Scientist: The target is large ribosomal subunit protein bL21 from Candidatus Levybacteria: MEYAVVKLGGRQYKVSMGSIIEIDRISIKKDEEVILDDVLLWVSDGQVKIGKPILPNIKIKAKVIDHIKGDKIKVAKFKSKVRYRRAMGFRPLFTKLEIKKIEISPSDVKSIKSKKPLAKTK

The starting antibody Fv, with its heavy chain (HC) and light chain (LC) each numbered sequentially, is: VH: QVQLVESGPGLVQPSQSLSITCTVSGFSGTSYEDHWVRQSPGKGLEWLGVIWKDGITNYNAAFISRLSITKDNSKSQVFFKMNSLQPNDTAVYYCDRRDRFNPGENYWGQGTLVTVSA VL: DVLMTQSPLSLPVSLGDQASISCRSSQTLLNLKGNIKLEWYLQKPGQSPKLLIYKVSNRAYGVPDRFSGSGSGTDFTLKISRVEAEDLGVYYCFQDLLNPYTFGGGTKLEIK

Backbone model:
């Protein structure tokens, strides 16, 4: 089992090979490949690597597969029952990424065994 | 005025180790990375590795078995060590400091020629 | 490894000419922040490389505005609008996104 945690815009996302994640909308075209390079944590079968705060030797290749809108946001201050459905039509914007590969470059950074993966930060 | 100076042995015998010290002066940045690059007629410019201010390293995989980059922040020095040199390791070796917050500021040393005798 | 292919290998020019140098990467250099990690360097005879352009199109400190970079995806171009004698030397593209970080083979800008 291999996964990483990446940071984008103050949010953190858990990713693994082949997964599809939804992130806040980005301005990169559909079908373009991108590199996720703000990797905070990497975990693989008994090994844990923790960034300080970033693991610069770990890069993740992903592909932009779609740009979508989320569900409509309900409005707390609705005054008219009819207007509620029309006035509150804005939706949060997301991008879907497909995780293609997690690449790890050689480094002196020592791994931490997964028995206590949260016991230490650097 | 930022200055990087490489100090190395010049001549190295085959199978011996290479040690180069990069001394940095005049740099005032708070976040930086120190890269090592070599240049040879047969291979051009080759990136060898980097050490960040916090001590994290990233090595070219072709060199990981024989390369170590360390530093002493209190002396503003970066240390490059490569083991088991062969004649094809003959090159000019550079250190290169990159300011992470001012990416247009990228400082190179003059380079030091290392010759590995045949 | 990301292969960085430059063309031409040699570019003879007259002073005052416009010059254009190409670089192609074998993989994307685009990170999730929207930055393309492509740089251009000039190495003059007897000197160390000097940064000209970072992130495709941003001039480094002190670089004249006759230098401009462009490109997208995997194809990148350095242009010099009016070549001066101080511009002669070897130009390299460089990527610093994927290990190993790699240089192009160089383009020598020289007088006809």
């Amino acid at each position: 089992m291999e996964y990483a945690v990446v940071k984008l815009g103050g949010r953190q996302y858990k990713v693994s090979m082949g997964s599809i994640i939804e992130i806040d909308r980005i301005s990169i075209k559909k079908d373009e490949e991108v590199i996720l390079d703000d990797v905070l944590l990497w975990v693989s079968d008994g090994q844990v690597k923790i960034g300080k705060p970033i693991l610069p030797n770990i890069k993740i290749k992903a592909k932009v597969i779609d740009h979508i809108k989320g569900d409509k946001i309900k409005v707390a201050k609705f005054k008219s029952k009819v207007r509620y459905r029309r006035a509150m039509g804005f939706r949060p914007l997301f991008t879907k990424l497909e995780i293609k590969k997690i690449e790890i470059s050689p480094s002196d950074v020592k791994s931490i065994k997964s028995k206590k993966p949260l016991a230490k930060t650097k | 005025q930022v200055q990087l100076v490489e100090s190395g042995p010049g001549l190295v015998q085959p199978s011996q180790s290479l040690s180069i010290t990069c001394t940095v002066s005049g740099f005032s940045g708070t976040s930086y990375e120190d890269h090592w690059v070599r240049q040879s007629p047969g291979k051009g410019l080759e990136w060898l590795g980097v050490i960040w201010k916090d001590g994290i390293t990233n090595y070219n995989a072709a060199f990981i078995s024989r390369l170590s980059i360390t530093k002493d922040n209190s002396k503003s020095q970066v240390f490059f060590k490569m083991n088991s040199l062969q004649p094809n390791d003959t090159a000019v070796y550079y250190c290169d400091r990159r300011d992470r917050f001012n990416p247009g500021e990228n400082y190179w040393g003059q380079g030091t020629l290392v010759t590995v005798s045949a | 490894d990301v292969l960085m292919t430059q063309s031409p290998l040699s570019l003879p020019v007259s002073l005052g000419d416009q010059a254009s140098i190409s670089c192609r990467s074998s993989q994307t250099l685009l990170n999730l922040k929207g930055n393309i990690k492509l740089e251009w360097y000039l190495q003059k005879p007897g000197q160390s490389p000097k940064l000209l352009i970072y992130k495709v199109s941003n001039r480094a400190y002190g670089v004249p505005d006759r230098f401009s970079g462009s490109g997208s995806g995997t194809d990148f171009t350095l242009k010099i609008s009016r070549v001066e004698a101080e511009d002669l030397g070897v130009y390299y593209c460089f990527q610093d996104l994927l290990n190993p970080y790699t240089f192009g083979g160089g383009t020598k800008l020289e007088i006809k």

Colleague: None of these binders has been made or tested, so every structure and binding effect is a prediction.

Scientist: What does the first round, LC L97I, do?

Colleague: Predicted binding is improved. The starting antibody has no reliable pose, but now Ile97 in CDR-L3 rests against target Ile35, and its backbone hydrogen-bonds to target Lys59. The branched side chain may suit that strand surface, though there is no earlier pose to compare. This becomes the parent sequence.

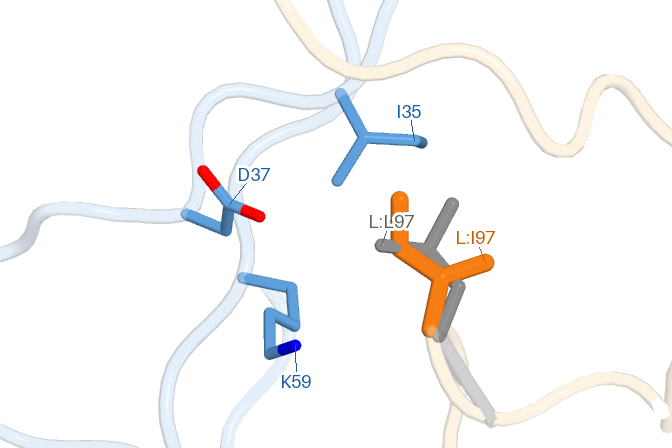
LC L97I near target Ile35, Asp37 and Lys59, with the old side chain gray, the new one orange and target residues blue. The close-ups each come from a single predicted structure, whose polar contacts are dashed; only those that persist from model to model count as bonds in the text.

Scientist: What about HC Y59V, LC Q27S and LC T28Y together?

Colleague: That is expected to be a much weaker binder. In the parent, HC Tyr59 engages the target's Pro106 to Asp108 loop, LC Gln27 hydrogen-bonds to target Lys61, and LC Thr28 contacts target Glu33 and Ile35. The variant has no dependable pose, and no single swap can be blamed. The parent stays.

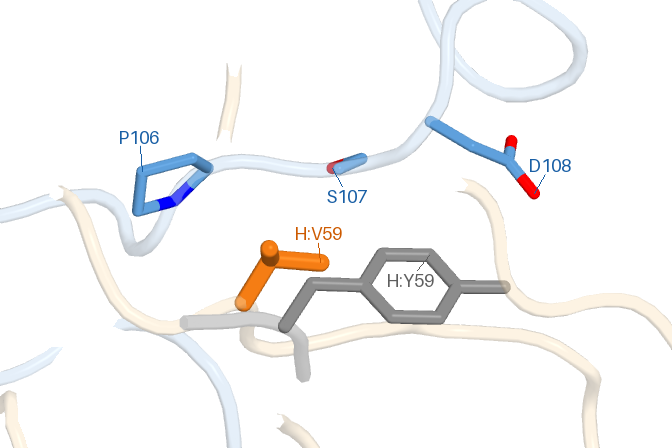
HC Y59V with target Pro106, Ser107 and Asp108.

Scientist: And HC N58A?

Colleague: Predicted binding improves, so the swap is kept. Asn58 in CDR-H2 lies against target Asn57, which alanine only grazes. HC Trp52 and Ile56 now pack on that asparagine instead, although HC Thr57 loses its hold on target Asp108. The smaller residue probably lets its neighbors settle closer.

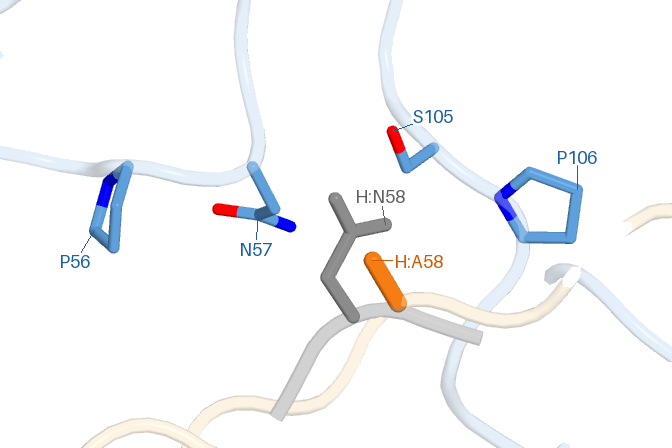
HC N58A with target Pro56, Asn57, Ser105 and Pro106.

Scientist: How does HC I56N fare?

Colleague: It is expected to be a weaker binder. Ile56 covers target Pro56 and Asn57, whereas asparagine makes only glancing contact, and HC Trp52 also comes off target Asn57. HC Thr57 regains a hydrogen bond to the target Asp108 backbone, apparently too little to replace that packing. Isoleucine stays.

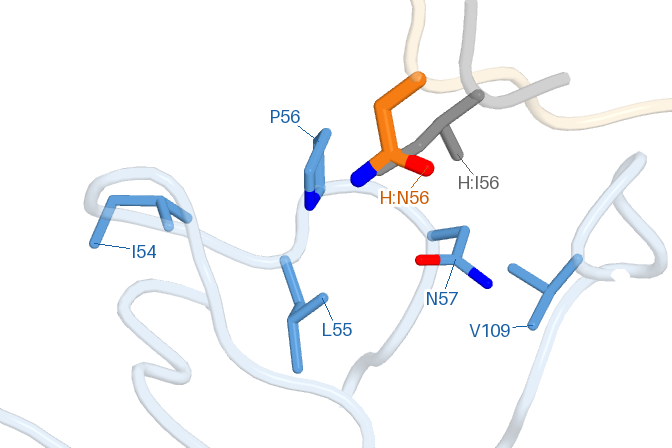
HC I56N with target Ile54, Leu55, Pro56, Asn57 and Val109.

Scientist: What happens with LC L30P?

Colleague: Predicted binding is sharply reduced. Leu30 in CDR-L1 packs against target Ile28 and Val34 and pairs backbone to backbone with target Ile35. With proline, no reliable pose emerges. Proline lacks an amide hydrogen and restricts the backbone, so it plausibly spoils this pairing along with the packing. The swap is dropped.

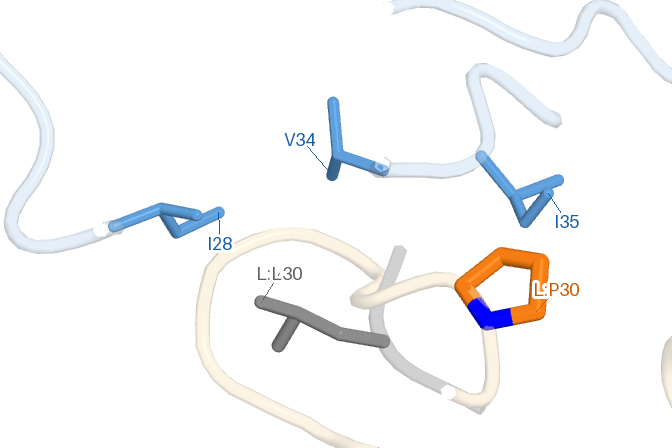
LC L30P laid onto the parent's pose, with target Ile28, Val34 and Ile35.

Scientist: Next is LC T28Q.

Colleague: Expect a weaker binder. Thr28 hydrogen-bonds to the backbone of target Glu33 and sits against Glu33 and Ile35. Glutamine trades all that for a hydrogen bond to target Glu32. It seems too long to grip the nearby strand backbone, so the parent keeps threonine.

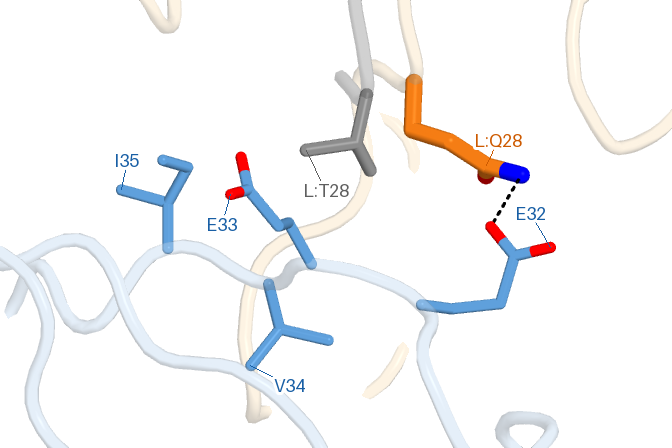
LC T28Q with target Glu32, Glu33, Val34 and Ile35.

Scientist: What does LC I97D give?

Colleague: A large reduction in predicted binding. Aspartate forms a salt bridge with target Lys59 but gives up the packing on target Ile35. LC Lys37 gains a salt bridge to target Asp37 while drawing close to the like-charged Lys59, and LC Gln27, LC Thr28 and HC Thr57 lose hydrogen bonds. The new charge pairs apparently cannot replace the nonpolar fit, and Ile97 remains.

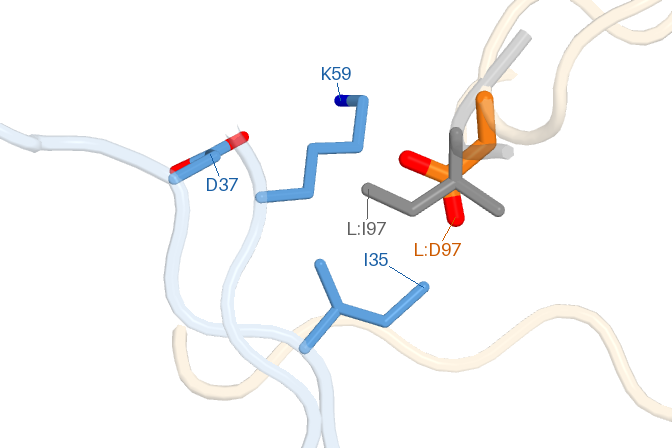
LC I97D with target Ile35, Asp37 and Lys59.

Scientist: And HC R100G?

Colleague: Predicted binding is reduced, so it is set aside. Arg100 in CDR-H3 only brushes target Ile54, and glycine has no lasting contact, which explains little. LC Ile97 does lose its backbone hydrogen bond to target Lys59, so a more flexible loop may be acting indirectly.

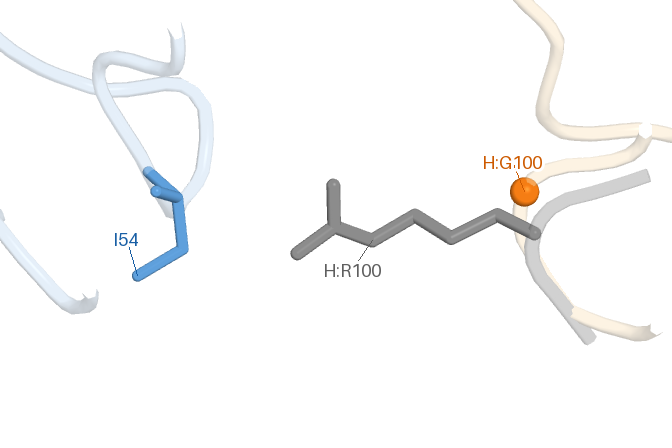
HC R100G with target Ile54.

Scientist: How about HC Y59F?

Colleague: Predicted binding is essentially unchanged. Like tyrosine, phenylalanine pairs its backbone with target Pro106 and packs on Ser107, although HC Thr57 loses its hydrogen bonds to that serine. The tyrosine hydroxyl looks dispensable, but with no gain the parent stays.

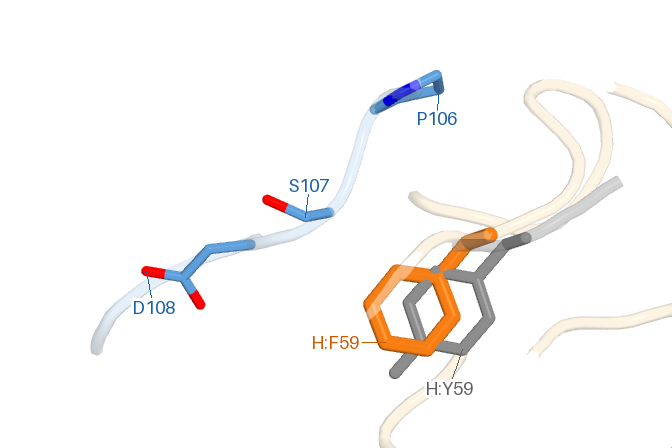
HC Y59F with target Pro106, Ser107 and Asp108.

Scientist: What comes of HC I56K?

Colleague: It is expected to be a far weaker binder and is not kept. The isoleucine's packing on target Pro56 and Asn57 gives way to no trustworthy pose at all. Taken with the asparagine result, this suggests that the spot wants a nonpolar side chain.

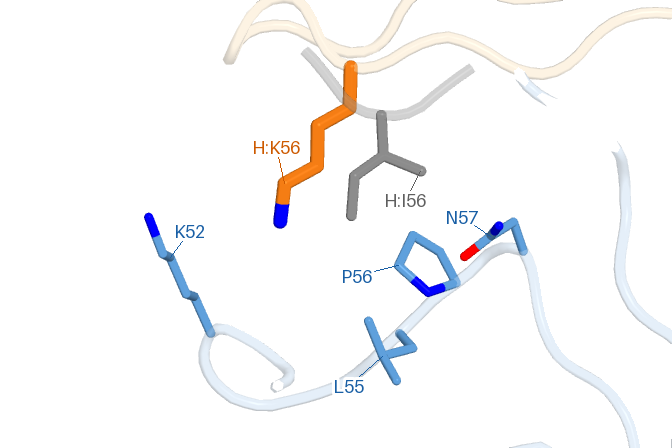
HC I56K with target Lys52, Leu55, Pro56 and Asn57.

Scientist: What about LC L32R?

Colleague: Predicted binding falls steeply. Leu32 in CDR-L1 nestles among target Leu8, Ile23, Val34, Leu36 and Leu97, while its backbone pairs with target Ile35. The arginine variant has no reliable pose, probably because burying a long, charged side chain in that hydrophobic pocket is costly. The parent stands.

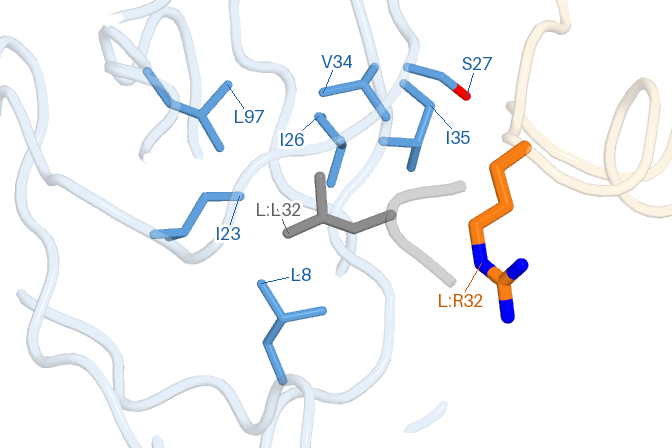
LC L32R laid onto the parent's pose, with target Leu8, Ile23, Ile26, Val34, Ile35 and Leu97.

Scientist: And LC L32I?

Colleague: That is expected to be a stronger binder, and it becomes the parent sequence. Isoleucine keeps the backbone pairing and most of the pocket contacts, exchanging target Ile23 for Ile26. HC Thr57 also picks up a hydrogen bond to the target Asp108 backbone. Isoleucine favors an extended backbone, which may help it pair with the strand.

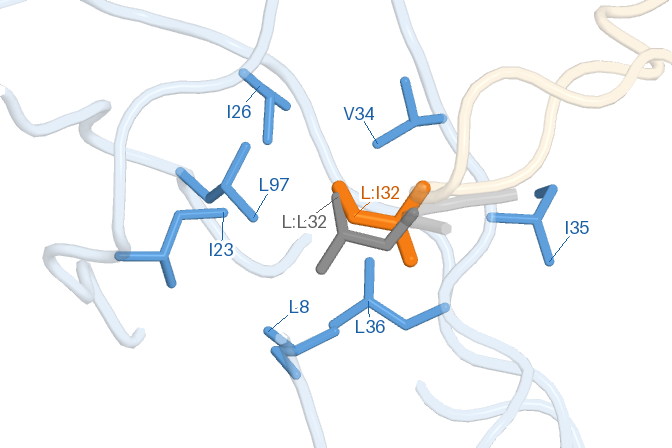
LC L32I with target Leu8, Ile23, Ile26, Val34, Ile35, Leu36 and Leu97.

Scientist: This round combines HC T57M, HC E105F and LC P100I.

Colleague: Predicted binding is improved, and all three carry forward. Met57 gives up threonine's hydrogen bonds to target Ser107 and Asp108, barely reaching the serine. HC position 105 has no persistent contact before or after, and LC Ile100 skims target Ser105 where proline had no steady contact.

Elsewhere, HC Ala58 packs on target Ser105, HC Ile64 packs on target Asp108, and LC Asn99 hydrogen-bonds to the target Pro56 backbone. HC Tyr59 lets go of target Asp108, and LC Asn31 stops packing on target Asp37. The gain may come from this resettling, but no one swap can take the credit.

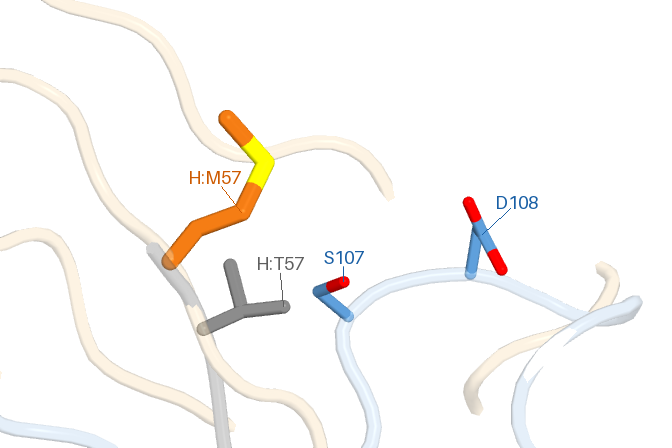
HC T57M with target Ser107 and Asp108.

Scientist: How does HC W52K do?

Colleague: It is expected to be a much weaker binder. Trp52 in CDR-H2 lies on target Pro56 and Asn57, while lysine finds no stable contact and the pose shifts. The LC makes some new contacts, but HC Ala58, Tyr59 and Ile64 lose contacts with target Ser105 and Pro106. The broad ring probably anchors this side of the interface, so it stays.

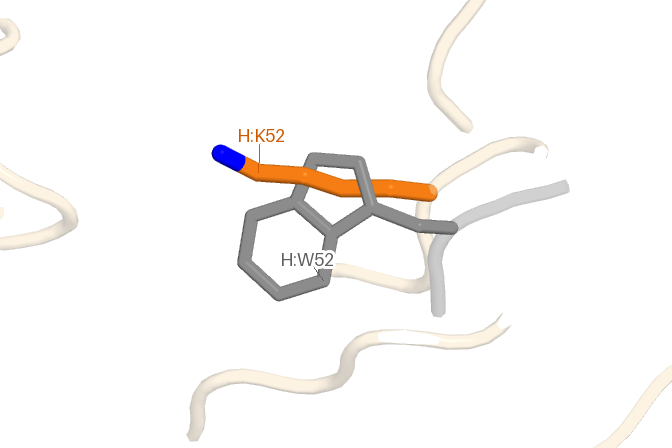
HC W52K, with the parent laid onto the new pose and no target residue near enough to draw.

Scientist: And LC T28S?

Colleague: Predicted binding is about the same, so the parent is retained. Serine keeps the hydrogen bond to the target Glu33 backbone but loses threonine's packing on target Glu33 and Ile35. Set beside glutamine, this suggests that a short hydroxyl side chain matters more than the methyl group.

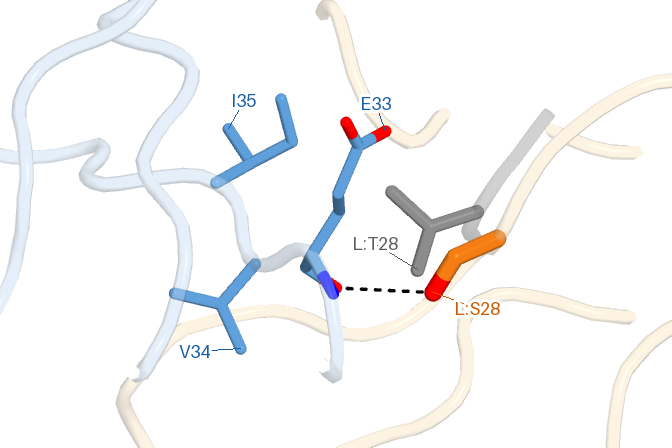
LC T28S with target Glu33, Val34 and Ile35.

Scientist: Which design is best overall?

Colleague: The one carrying HC T57M, N58A and E105F with LC L32I, L97I and P100I. It has a confidently modelled interface and is expected to be a far stronger binder than the start. Its sequence is: VH: QVQLVESGPGLVQPSQSLSITCTVSGFSGTSYEDHWVRQSPGKGLEWLGVIWKDGIMAYNAAFISRLSITKDNSKSQVFFKMNSLQPNDTAVYYCDRRDRFNPGFNYWGQGTLVTVSA VL: DVLMTQSPLSLPVSLGDQASISCRSSQTLLNIKGNIKLEWYLQKPGQSPKLLIYKVSNRAYGVPDRFSGSGSGTDFTLKISRVEAEDLGVYYCFQDILNIYTFGGGTKLEIK

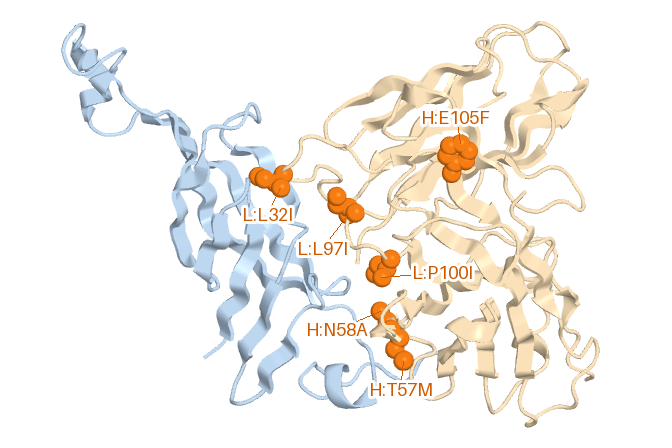
The final complex, with the target pale blue, the binder pale orange and side chains that differ from the start as orange spheres.

Scientist: So what does this target want from a binder?

Colleague: The predictions favor a CDR-L1 that pairs with the backbone of target Ile35, with leucine at LC 30, isoleucine at LC 32 in the hydrophobic pocket, and threonine or serine at LC 28. LC Ile97 and Leu98 cover the Ile35 side chain. Around them, LC Gln27, Asn31 and Lys33 make polar contacts with target Lys61, Asp37 and Asp38 respectively, though none is varied alone.

On the HC, they favor Trp52 and Ile56 against target Pro56 and Asn57, a small residue at 58, and tyrosine or phenylalanine at 59, with framework Ile64 lying along target Pro106 to Val109.

They disfavor charge at LC 32, LC 97, HC 52 and HC 56, even where a salt bridge forms, as well as asparagine at HC 56, glutamine at LC 28, proline at LC 30 and glycine at HC 100.